Biochemist: The target is a DUF3768 domain-containing protein from Hyphomicrobiales.

Target sequence: MSNDPAIVAKIRELNDQLRTTATGGKIVIVGALSGQPLSEHAAALSHVRRFDKFDEGNDPYGEHDFGAFEIDGQRYHWKIDYFALDEMSGSEHPEDPNVTVRVLSIYYAEDQ

Starting nanobody, numbered sequentially: EVQLVESGGGLVQAGGSLRLSCVASGINIEFEVMAWYRQPPGNERDWVATIFRDRTKEADSVKGRFTVSRDNAKNTLYLQMNSLEPEDTATYYCWDDLDDIWGQGTLVTVSS

Structural biologist: Every structure and outcome here is a computed prediction, with no experiment to confirm it.

Biochemist: What does Val33Ile do in the binder's CDR1?

Structural biologist: Val33 rests against target Asn58 and Phe66. Predicted affinity increases, making this the running best. Isoleucine keeps both contacts and reaches target Gly67, so its extra carbon probably fills spare room.

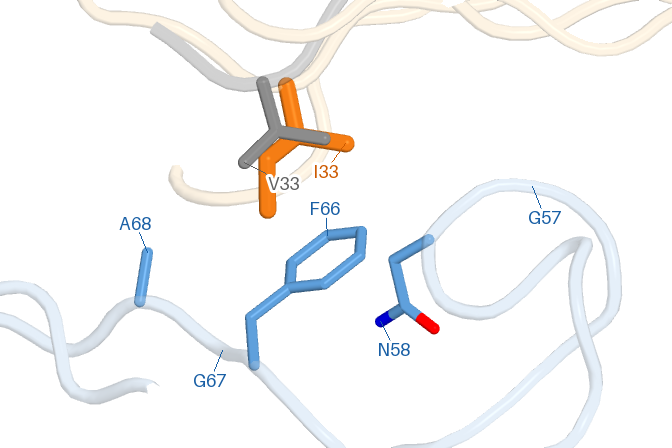
Val33Ile near target Asn58, Phe66 and Gly67, with the old side chain gray, the new one orange and target residues blue. These views use one predicted model apiece and draw its polar contacts as dashes; the text follows the consensus of the predictions, so the two can differ.

Biochemist: And Lys57Asn, in CDR2?

Structural biologist: Lys57 lies against target Pro60 and Tyr61. Computed binding goes down. Asparagine touches both, but binder Thr56 loses its backbone hydrogen bond to Tyr61. Lysine's longer chain may seat this loop better.

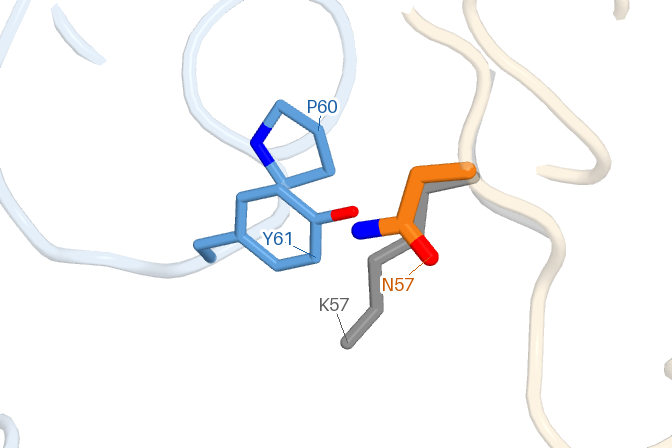
Lys57Asn beside target Pro60 and Tyr61.

Biochemist: What about Trp95Ser, in CDR3?

Structural biologist: Trp95 covers target Gly57 and Asn58. Predicted affinity falls sharply. Serine makes no lasting contact, and binder Phe31 and Tyr37 lose hydrogen bonds to the target. The broad ring probably supports the surrounding interface.

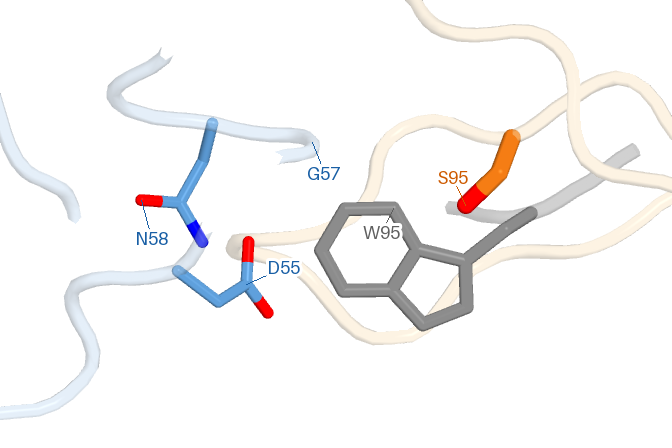
Trp95Ser with target Asp55, Gly57 and Asn58.

Biochemist: How does Ala35Ser fare?

Structural biologist: Ala35, in CDR1, only grazes target Gly57. The candidate underperforms badly in silico, with no reliable binding mode. That faint contact explains little; perhaps a hydroxyl is poorly tolerated in this tight spot.

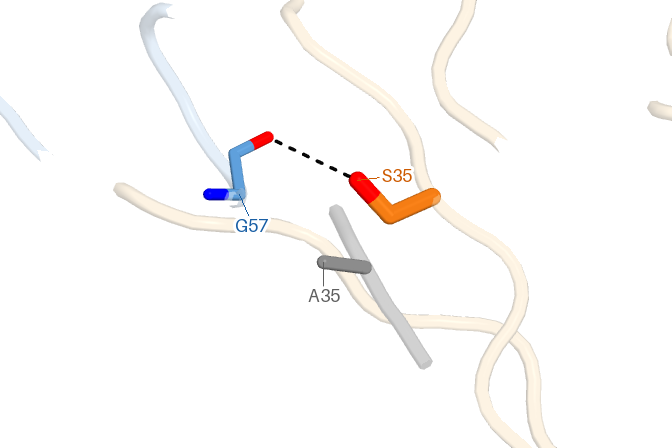
Ala35Ser near target Gly57.

Biochemist: What happens with Arg53His/Asp97Gln?

Structural biologist: Arg53, in CDR2, hydrogen-bonds to target Tyr107 and Gln112, and Asp97, in CDR3, to target Asn58. Computed binding goes down steeply, and the complex becomes uncertain. Those bonds may be disrupted, but neither substitution can be singled out.

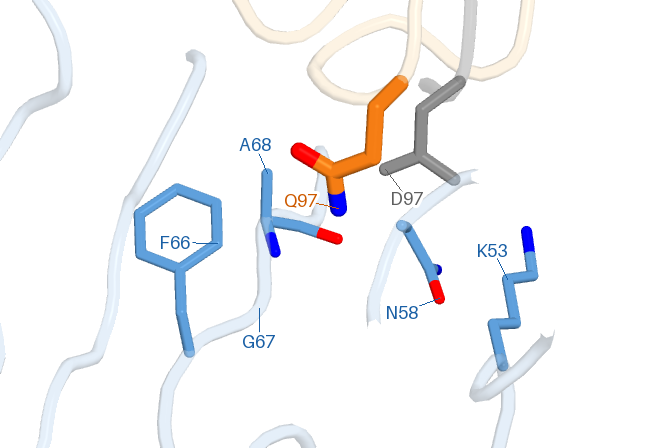
Asp97Gln with target Asn58, Phe66 and neighbors.

Biochemist: And Thr50Ser/Asp99Leu?

Structural biologist: Thr50, in CDR2, hydrogen-bonds to the backbone of target Gly57 and touches Pro60. Asp99, in CDR3, forms a salt bridge with target Arg75. Predicted affinity decreases greatly. Serine keeps the hydrogen bond but loses the packing, while leucine merely brushes Arg75. Either loss could matter.

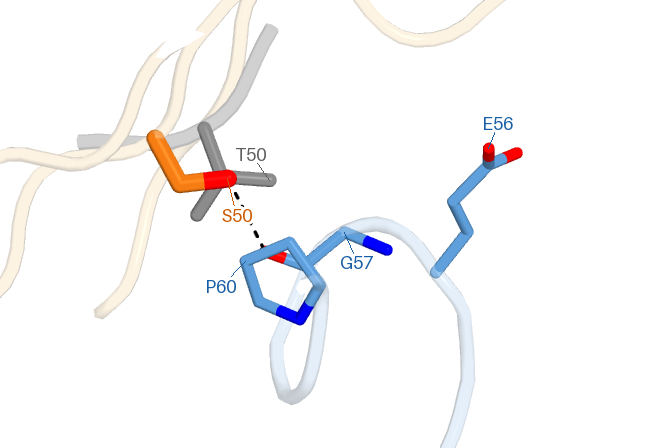
Thr50Ser beside target Glu56, Gly57 and Pro60.

Biochemist: What does Thr50Asn do alone?

Structural biologist: It replaces that same threonine against target Gly57 and Pro60. Predicted affinity falls a long way, and no dependable pose emerges. The longer amide probably cannot reproduce threonine's compact pairing of hydroxyl and methyl.

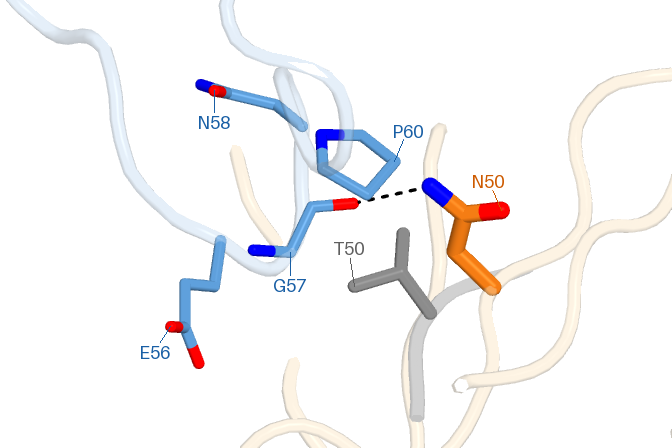
Thr50Asn near target Gly57, Asn58 and Pro60.

Biochemist: How about Arg55Ser, in CDR2?

Structural biologist: Arg55 leans on target Tyr61 and Phe66 and pairs with Asp65. This candidate underperforms in silico. Serine has no lasting contact, and binder Thr50 and Thr56 also lose interactions. The cost may come from leaving that patch uncovered.

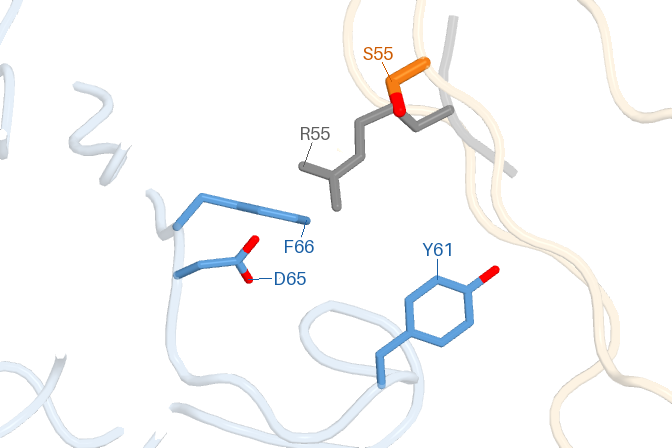
Arg55Ser with target Tyr61, Asp65 and Phe66.

Biochemist: What does Ile33Leu change?

Structural biologist: Ile33 touches target Asn58, Phe66 and Gly67. Predicted affinity is essentially unchanged, so the running best keeps isoleucine. Leucine misses Gly67 but retains the other two, suggesting that similar hydrophobic bulk is enough.

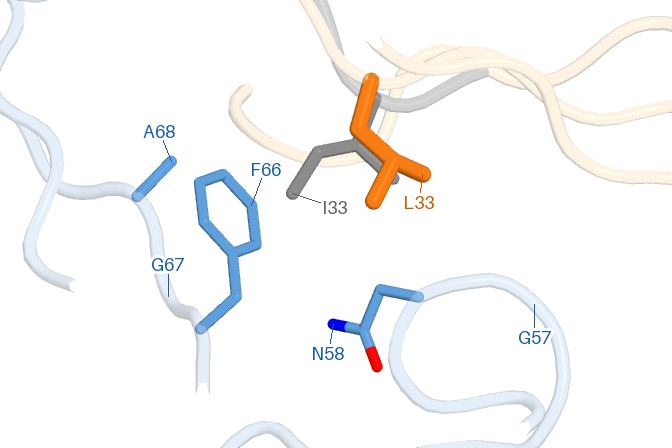
Ile33Leu near target Asn58, Phe66 and Gly67.

Biochemist: And Ala35Phe/Lys57Met?

Structural biologist: Binder Ala35 skims target Gly57, while binder Lys57 meets target Pro60 and Tyr61. Computed binding goes down heavily, leaving no trustworthy pose. Crowding at position 35 is plausible given the serine result, but methionine's share is unknown.

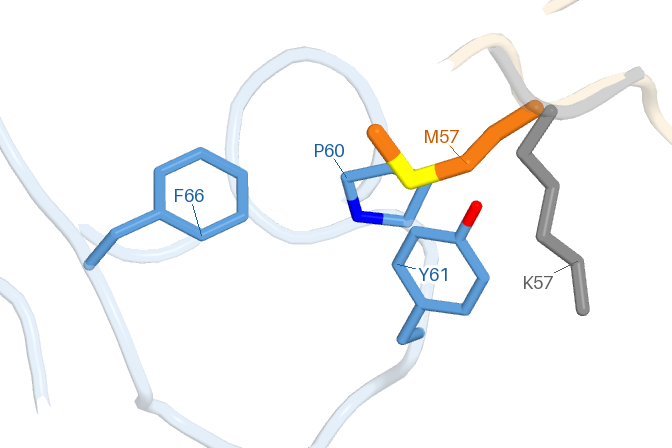
Lys57Met laid onto the earlier design's pose, with target Pro60, Tyr61 and Phe66.

Biochemist: What about Ile33Arg?

Structural biologist: Isoleucine occupies the space by target Asn58, Phe66 and Gly67. Predicted affinity decreases drastically, and the binder has no convincing placement. A long, charged side chain probably fits poorly where valine, isoleucine and leucine are accommodated.

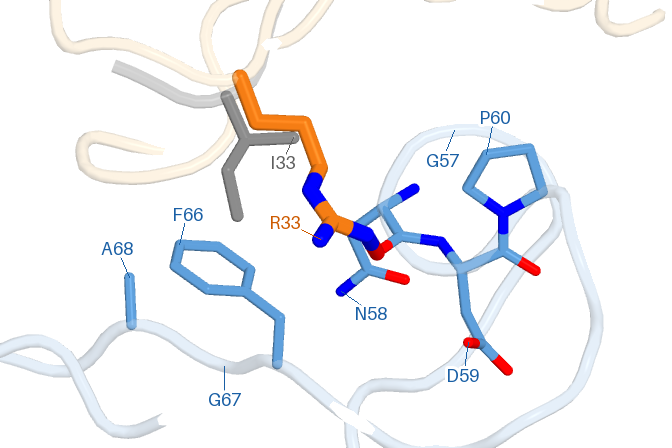
Ile33Arg among target Asn58, Phe66, Gly67 and neighbors.

Biochemist: How does Asp99Lys fare?

Structural biologist: Asp99 pairs with target Arg75 but also sits near the like-charged target Glu70. Predicted affinity falls. Lysine bridges to Glu70 instead, and binder Asp96 loses its own salt bridge with Arg75. Pairing with the arginine appears more valuable.

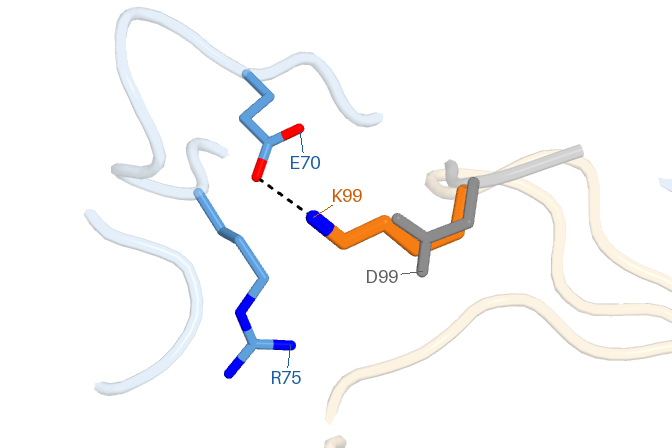
Asp99Lys with target Glu70 and Arg75.

Biochemist: What happens with Glu32Gln/Phe52Glu?

Structural biologist: Glu32, in CDR1, forms a salt bridge with target Arg75, and Phe52, in CDR2, sits against target Phe66 and His77. The candidate underperforms by a wide margin in silico. Glutamine still hydrogen-bonds to Arg75, while the new glutamate makes no stable contact. Losing aromatic packing could be costly, though the lost charge pair may contribute too.

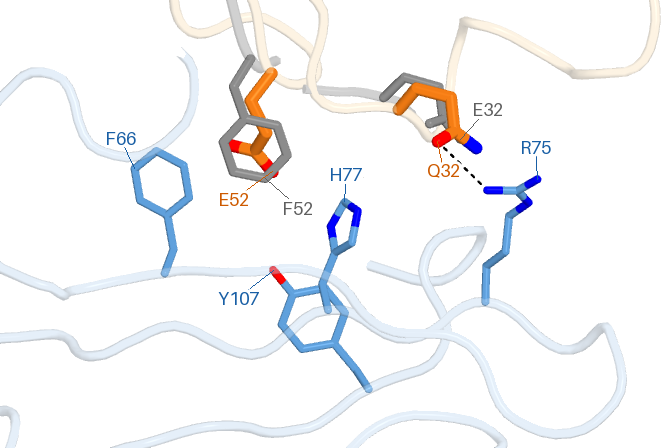
Glu32Gln/Phe52Glu with target Phe66, Arg75, His77 and Tyr107.

Biochemist: And Arg55Ile?

Structural biologist: This removes the arginine contacting target Tyr61, Asp65 and Phe66. Computed binding holds about level, and the running best stands. Like serine, isoleucine makes no lasting contact, but here binder Lys57 takes over Asp65 and Phe66. That compensation may explain the difference.

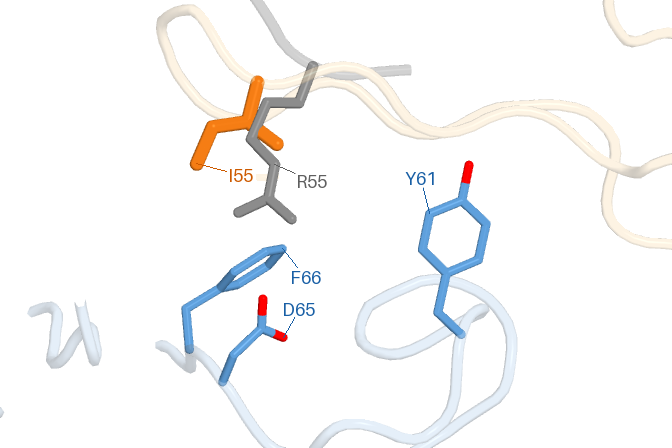
Arg55Ile beside target Tyr61, Asp65 and Phe66.

Biochemist: What does Asn28Ile/Phe31Tyr do in CDR1?

Structural biologist: Asn28 has no persistent target contact. Phe31 touches target Glu110 and Gln112, and its backbone hydrogen-bonds to His77. Computed binding goes up, and both substitutions join the running best. Tyrosine keeps that bond and lies against Ala109 and Glu110, while Ile28 stays off the target. Elsewhere, binder Phe52 gains target Lys79, though Thr50 loses packing. A subtle repositioning may help, but neither substitution earns the credit alone.

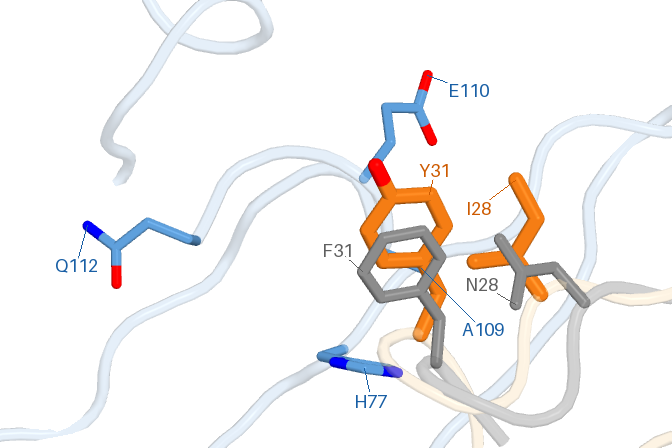
Asn28Ile/Phe31Tyr with target His77, Ala109, Glu110 and Gln112.

Biochemist: How about Arg53Gly?

Structural biologist: Arg53 now hydrogen-bonds to target His77, Tyr107 and the backbone of Ala109 and Asp111, and presses against Gln112. Predicted affinity rises, so glycine is carried forward. It hardly reaches Gln112, but the backbone of binder Glu30 gains a hydrogen bond to that residue. The lost contacts do not explain the gain; removing a bulky side chain may let the target's C-terminus settle against CDR1.

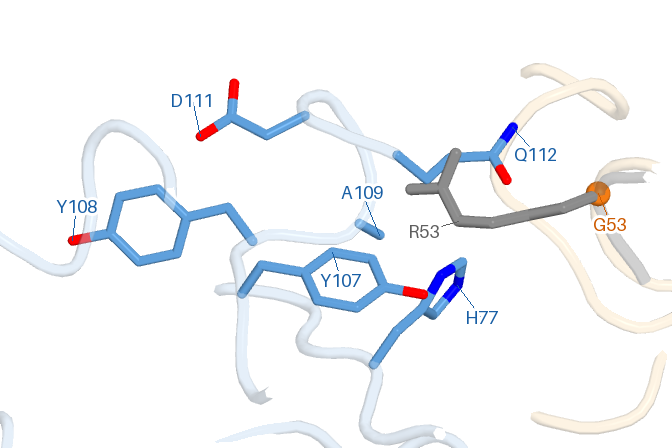
Arg53Gly near target His77, Tyr107, Ala109, Asp111 and Gln112.

Biochemist: Which design comes out best overall?

Structural biologist: The one carrying Asn28Ile/Phe31Tyr/Val33Ile/Arg53Gly. It far outperforms the starting nanobody in silico, with a confidently predicted interface.

Its sequence: EVQLVESGGGLVQAGGSLRLSCVASGIIIEYEIMAWYRQPPGNERDWVATIFGDRTKEADSVKGRFTVSRDNAKNTLYLQMNSLEPEDTATYYCWDDLDDIWGQGTLVTVSS

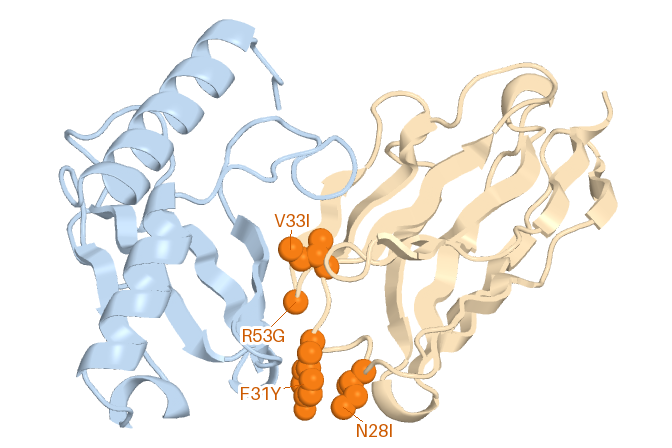
The whole final complex, target pale blue and binder pale orange, with side chains that differ from the start as orange spheres.

Biochemist: So what does this target want from a binder?

Structural biologist: The predictions favor close coverage of the target loop around Gly57 to Pro60, using binder Trp95, Thr50 and a small Ala35. Framework Tyr37 and Trp47 also contact it, though neither is varied. Near target Phe66, they favor a medium aliphatic residue at binder position 33 and probably an aromatic at 52.

Target Arg75 appears to prefer acidic partners, supplied by binder Asp99 and Glu32. Around target Tyr61 and Asp65, binder Lys57 is favored over asparagine, while Arg55 seems replaceable if lysine covers for it. Toward the target's C-terminus, the predictions favor glycine at binder position 53, alongside Tyr31, which is seen only together with Ile28.

They disfavor arginine at binder position 33, lysine at 99, serine at 95 or 55, asparagine at 50, and even a modest polar enlargement at 35.